The target is a DUF493 domain-containing protein from a Lentisphaerota bacterium.

Target sequence: MQPFAIDEAEVYPATHHFRIIITAGSASRGAIEALLADFTVASPLQAGHASAGGRYQSLQVAVHLPCRADHLRLDQALRAIKGVRILL

Starting binder: SKKKLSEKYYKIYEKLIDNLAPKLAEILDNTPEKERYSAIMKMFKNDPEFGQYAEKKLRRYGLYPSFLYDLFRERRRRR

A model of the two together, with the target as the first chain:
């Protein structure tokens, strides 16, 4: 739900930072990299925090987003990747 | 200026997700599946950087992650 109208001109264009929590060892990282080839990546996809039990891995990336439509497109595509458990 | 406001909100947003990502990964790893939602909601309730100020500002500028939207929809339906 979007409880507020956004002012797109105050937000975009901008570099957005994402944190993506995946099942560790899954094919998700490769799928994310393939998806990102269609976007302007400001900071490359890199591994961040790994959970203490080793089952989950946080990834981080920064992407230049010209407008809200591109932001929503990337968000939706990332969430559709099977091993992506949480997208921030 | 508009550009300065955007930079301030992106710094706040990045700091918020940097703080949340490790905590969420640990909850997934160490919490049985049926208890994960409750554990995550407790964390959001008690996290001062995420709390109502960050959430309100992220919503105003359309910067919330889809995960946060789904959590709020699920919370309302589970009343």
């Amino acid at each position: 739900m979007q409880p507020f109208a956004i002012d797109e001109a105050e937000v975009y264009p901008a570099t957005h930072h994402f944190r993506i929590i995946i099942t560790a060892g899954s094919a998700s990282r490769g799928a994310i990299e393939a998806l990102l080839a269609d976007f302007t990546v400001a900071s490359p996809l890199q591994a961040g925090h790994a959970s203490a039990g080793g089952r989950y891995q946080s990834l981080q990336v920064a992407v230049h987003l010209p407008c809200r439509a591109d932001h929503l497109r990337l968000d939706q595509a990332l969430r559709a990747i099977k091993g992506v458990r949480i997208l921030l | 200026s508009k550009k300065k406001l955007s930079e301030k909100y992106y710094k706040i947003y990045e700091k918020l997700i940097d703080n949340l990502a490790p905590k969420l990964a640990e909850i997934l790893d160490n919490t049985p599946e049926k208890e994960r939602y409750s554990a995550i909601m407790k964390m959001f309730k008690n996290d001062p950087e995420f709390g109502q100020y960050a959430e309100k500002k992220l919503r105003r500028y359309g910067l919330y992650p889809s995960f946060l939207y789904d959590l709020f929809r699920e919370r309302r339906r589970r009343r």

All structures and binding outcomes here come from computation, not measurement.

## Step 1: S6T+F67Y

Problem: Binder S6 hydrogen-bonds to the backbone of target E10, and binder F67 rests against target I86 and L88. Is S6T+F67Y expected to increase affinity?

Solution: No change is expected, and the parent stays. T6 only grazes E10 and Y67 loses its hold, suggesting that neither original contact is essential.

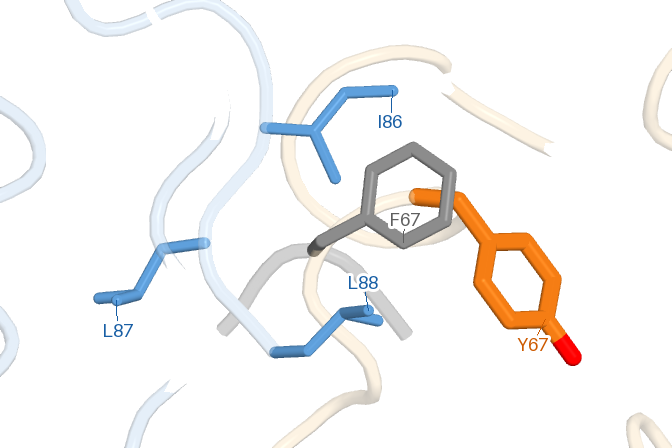
F67Y near target I86, L87 and L88, with the old side chain gray, the new one orange and target residues blue. Each close-up shows one of several predicted models, with close polar atoms joined by dashes; the text counts only contacts that most of the models share.

## Step 2: M43L+G51I

Problem: Binder M43 and G51 sit in helices 2 and 3, without lasting target contacts. Would M43L+G51I help or hurt?

Solution: It is predicted to hurt badly and is dropped. No reliable complex emerges. Isoleucine's bulk in place of glycine may disturb the binder's fold, though M43L could also be responsible.

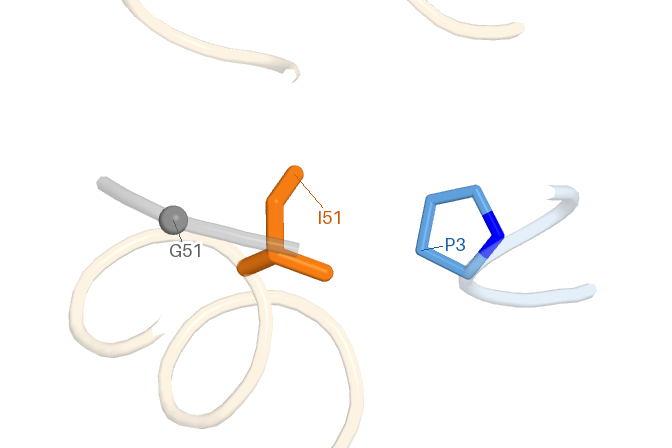
G51I with target P3.

## Step 3: L63P+Y69E

Problem: Binder loop residue L63 brushes target V11 and H16, while binder Y69 leans on target M1. With L63P+Y69E, would predicted binding remain the same?

Solution: Yes, roughly, so the parent stays. P63 skims target F4 and E69 lets go of M1. A new salt bridge from binder E74 to target R85 may compensate.

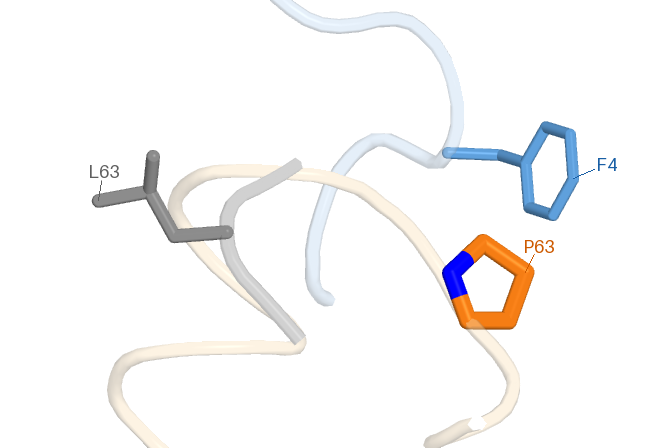
L63P near target F4, with the old binder overlaid on the new pose.

## Step 4: E14K+D29E

Problem: In helix 1, binder E14 hydrogen-bonds to target H17 and pairs with R19. Binder D29 grips the target's S51–Y56 stretch, including a salt bridge to R55. Does E14K+D29E tend to improve or spoil predicted binding?

Solution: It seems to do neither and is set aside. K14 puts a positive charge beside R19, while E29 keeps the bonds to S51 and R55. Opposing effects could be cancelling.

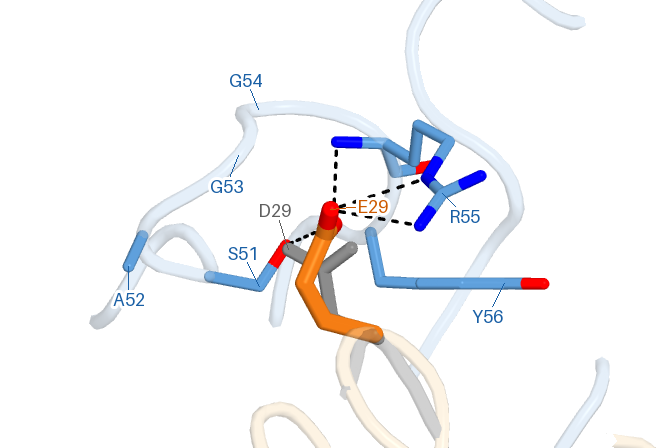
D29E beside target S51 through Y56.

## Step 5: L20F+R76H

Problem: Binder L20, in helix 1, lightly touches target L88, and binder R76 has no lasting partner. Would swapping the parent for L20F+R76H improve our hit?

Solution: No, a large setback is predicted, so the parent stays. Neither new residue engages the target, and binder I17 loses target H17 and F18. The bulky phenylalanine may shift helix 1, but its effect is not isolated.

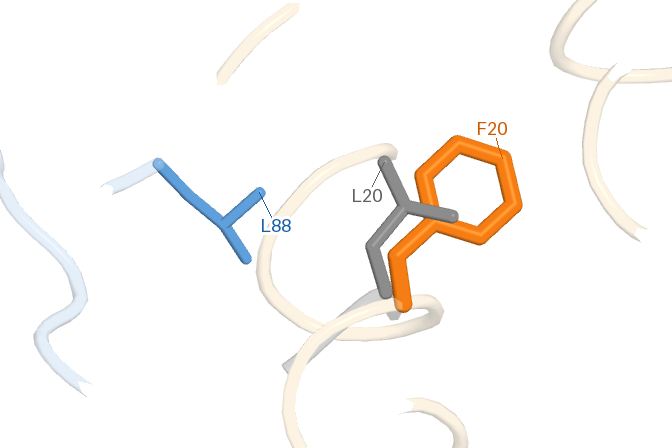
L20F near target L88.

## Step 6: D29P+Y64S

Problem: Binder D29 bonds to the target's S51–R55 loop, and binder Y64 grazes target F4. Is D29P+Y64S predicted to be the better binder?

Solution: No, it is predicted to be far worse and is dropped. The complex cannot be placed reliably. Proline removes the carboxylate and strains helices, a plausible cause, although Y64S may contribute.

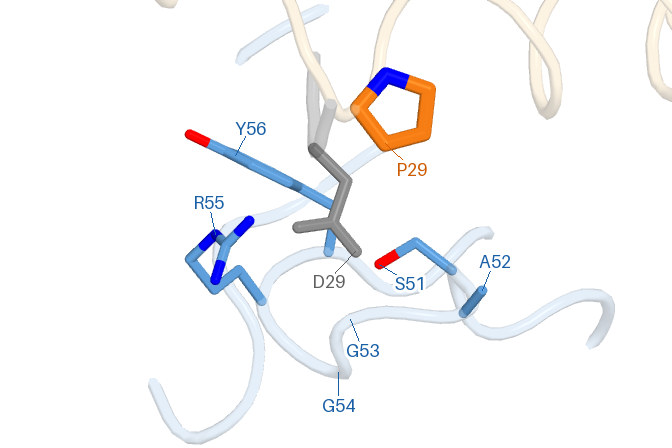
D29P beside target S51 through Y56, with the variant overlaid on the earlier pose.

## Step 7: D29E+L63F

Problem: Binder D29 pairs with target R55, while binder L63 makes only glancing contact with target V11 and H16. Is D29E+L63F expected to increase affinity?

Solution: Yes, an increase is expected, and this becomes the parent. E29 holds S51 and R55 as in step 4, and F63 settles against target P3, H71, L72 and D75. The ring probably fills space that leucine leaves empty, though neither mutation is tested alone.

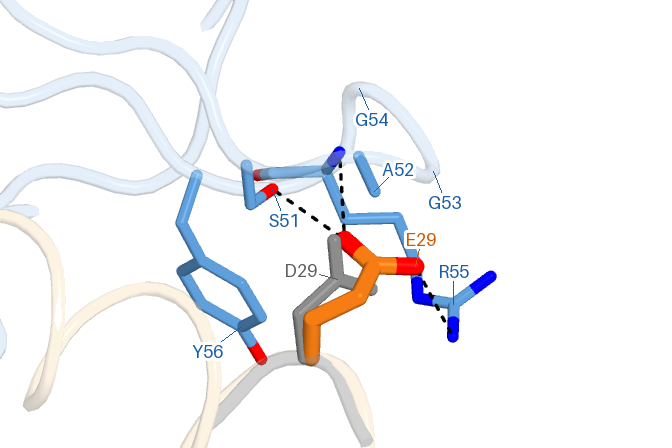
D29E with target S51, R55 and their neighbors.

## Step 8: P22S+Y64Q

Problem: Binder P22, in helix 1, lies against target H49, and binder Y64 now meets target M1. Would P22S+Y64Q help or hurt?

Solution: It is predicted to hurt and is dropped. S22 keeps H49, but Q64 has no lasting partner, and binder Y10, Y13 and E14 lose contacts along target T15–H17. These shifts do not establish a cause.

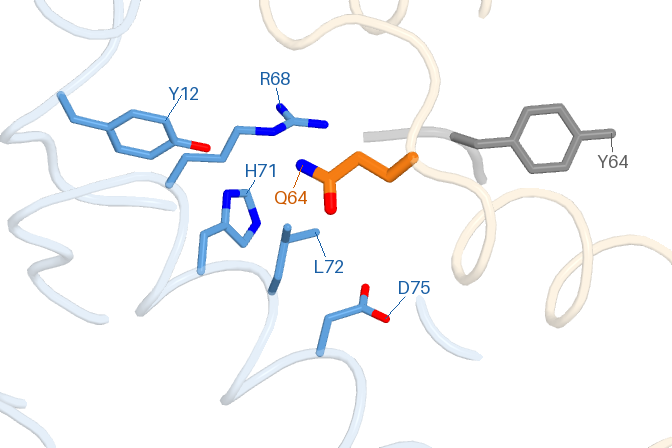
Y64Q near target Y12, R68, H71, L72 and D75, with the old binder overlaid on the new pose.

## Step 9: Y64Q+F67M

Problem: Binder Y64 touches target M1, and binder F67, in helix 4, covers target I86 and L88. With Y64Q+F67M, would predicted binding remain the same?

Solution: Yes, roughly, and the parent stays. Q64 brushes target M1 and P3, and M67 skims L72, D75 and R79. A new salt bridge from binder K57 to target D75 may offset the lost packing.

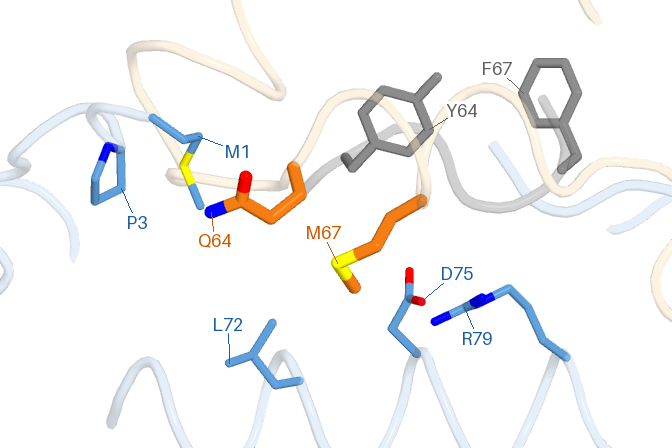
F67M and Y64Q near target M1, P3, L72, D75 and R79, with the old binder overlaid on the new pose.

## Step 10: P22S+R60I

Problem: Binder P22 contacts target H49, and binder R60, in helix 3, contacts target V11. Does P22S+R60I tend to improve or spoil predicted binding?

Solution: It tends to improve it and becomes the parent. Both positions keep their partners, and binder K4 gains target E10, V11 and Y12. Nonpolar isoleucine plausibly suits valine better than arginine does. The T15–H17 losses of step 8 recur, so they alone seem not to explain that decline.

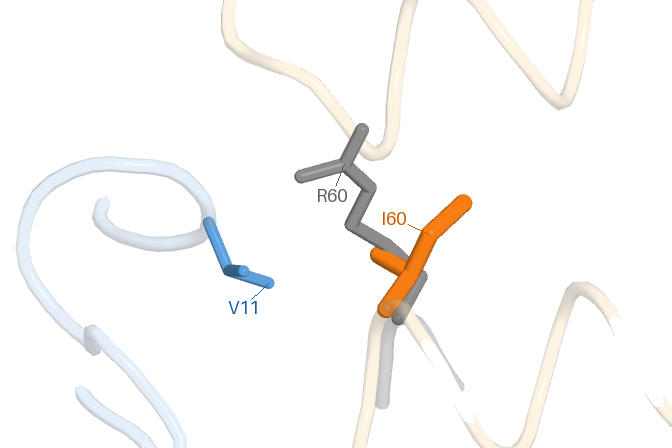
R60I against target V11.

## Step 11: A21T+R79Q

Problem: Binder A21, in helix 1, sits against target R19, while the binder's own R79 has no lasting contact. Would swapping the parent for A21T+R79Q improve our hit?

Solution: No, the predicted change is lateral, so the parent stays. Q79 remains free, and T21 additionally reaches target I21 and L88. There seems to be room for threonine, but little reward.

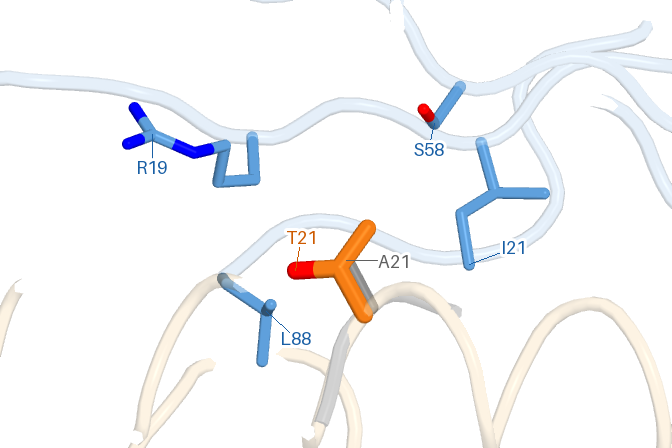
A21T among target R19, I21, S58 and L88.

## Step 12: Y64Q+S66P

Problem: Binder Y64 now lacks a regular partner, while binder S66, in helix 4, hydrogen-bonds to target D75 and touches target R79. Is Y64Q+S66P predicted to be the better binder?

Solution: No, it is predicted to be worse and is dropped. Neither new residue holds the target, and binder L58 and G62 lose target F4. Since Y64Q is tolerated in step 9, losing serine's hydroxyl to proline is the likelier cause.

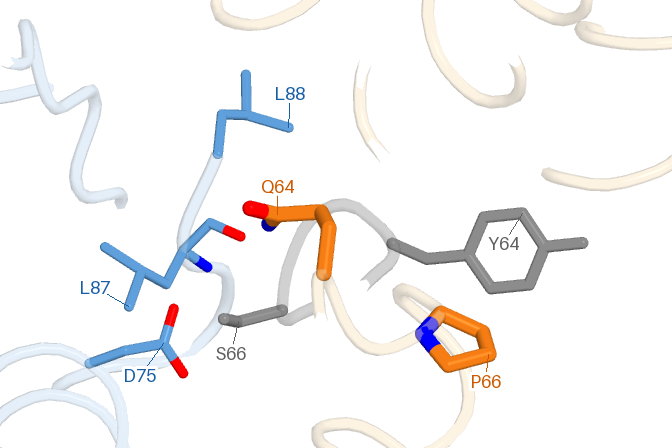
S66P and Y64Q near target D75, L87 and L88, with the old binder overlaid on the new pose.

## Step 13: E26L+L58K

Problem: Binder E26, in helix 1, hydrogen-bonds to target H49 and the A52 backbone, and binder L58 rests on target F4. Is E26L+L58K expected to increase affinity?

Solution: No change is expected, so the parent stays. L26 only grazes target S51, suggesting that the hydrogen bonds are dispensable. K58 still meets F4, probably through its hydrocarbon stem.

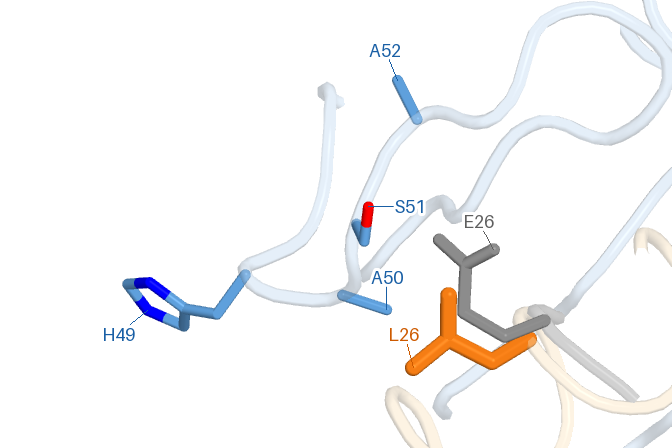
E26L beside target H49, A50, S51 and A52.

## Step 14: E26P+D70V

Problem: Binder E26 bonds to target H49 and A52, and binder D70, in helix 4, forms a salt bridge with target R79. Would E26P+D70V help or hurt?

Solution: It is predicted to hurt greatly and is dropped. P26 disengages, and V70 touches target R85 instead. Because leucine is tolerated at 26, a proline-distorted helix or the missing salt bridge is a likelier explanation than the lost hydrogen bonds.

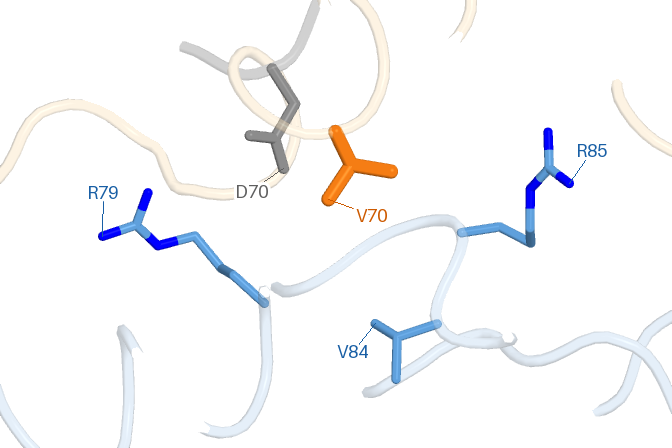
D70V near target R79, V84 and R85.

## Step 15: K4Y+L24Y

Problem: Binder K4 hydrogen-bonds to the backbone of target A9 and runs along E10–A14. Binder L24, in helix 1, meets target I86. With K4Y+L24Y, would predicted binding remain the same?

Solution: No, it would fall sharply, so the parent stays. Y24 reaches target I86 and L88, but Y4 detaches, and binder L5, S6 and E7 lose contacts too. The binder's N-terminus seems to peel away, although either tyrosine could be responsible.

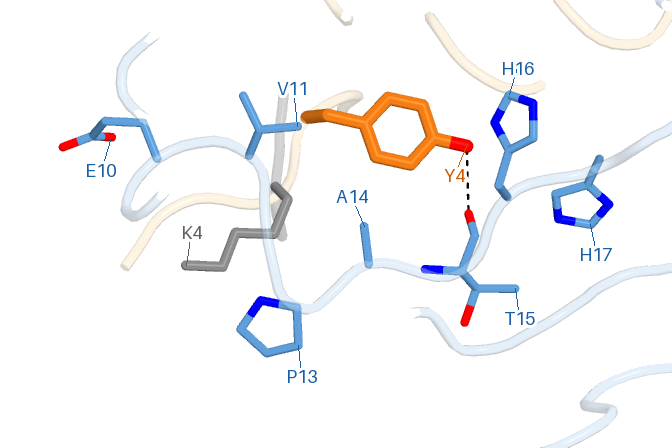
K4Y near target E10, V11 and P13 through H17.

## Step 16: E29Q+G62T

Problem: Binder E29 forms a salt bridge with target R55, and binder loop residue G62 makes a backbone hydrogen bond with target F4. Does E29Q+G62T tend to improve or spoil predicted binding?

Solution: It tends to spoil it and is dropped. Q29 still hydrogen-bonds to the target loop but lacks the charge. T62 touches target A5 instead of F4, and binder F63 loses target P3. Both the lost salt bridge and a less flexible binder loop may matter.

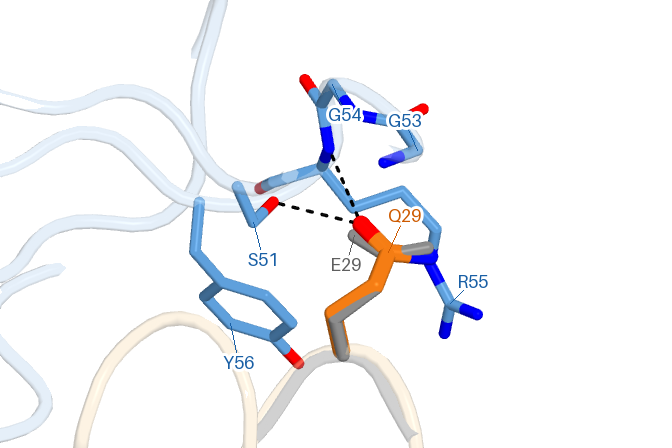
E29Q with target S51, G53, G54, R55 and Y56.

## What this target wants

The best design comes from step 10. It carries P22S+D29E+R60I+L63F and is predicted to bind far better than the start.

Final binder: SKKKLSEKYYKIYEKLIDNLASKLAEILENTPEKERYSAIMKMFKNDPEFGQYAEKKLRIYGFYPSFLYDLFRERRRRR

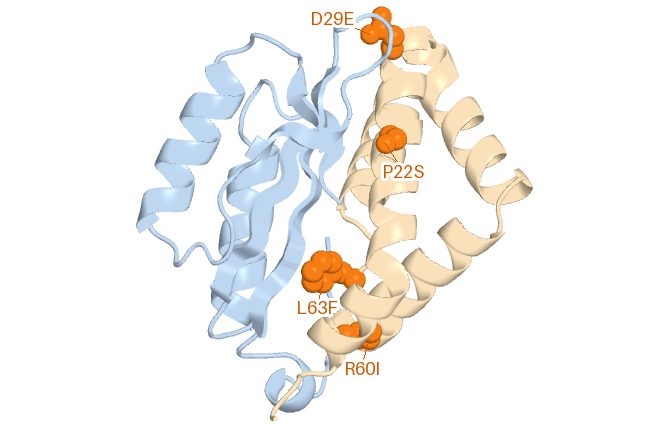
The final complex, with the target pale blue, the binder pale orange and the changed side chains as orange spheres.

The predictions favor a binder whose K4–E7 segment follows the target's A9–T15 stretch. Along helix 1, binder Y10 and D18 supply polar partners for target R19, while nonpolar L20, L24 and L28 cover target L88, I86 and Y56. An acidic side chain at binder position 29 suits target R55.

On the other side, the predictions favor isoleucine at binder position 60 against target V11, and phenylalanine at 63 against target P3, H71 and L72. They also favor keeping binder G62 beside target F4, S66 for target D75, and D70 for target R79. Binder positions 21, 26, 58 and 67 appear more forgiving.

The predictions disfavor variants with proline at binder positions 26, 29 or 66, or added bulk at 4, 20, 24, 51 or 62. Since mutations always come in pairs, each single-position preference remains an inference.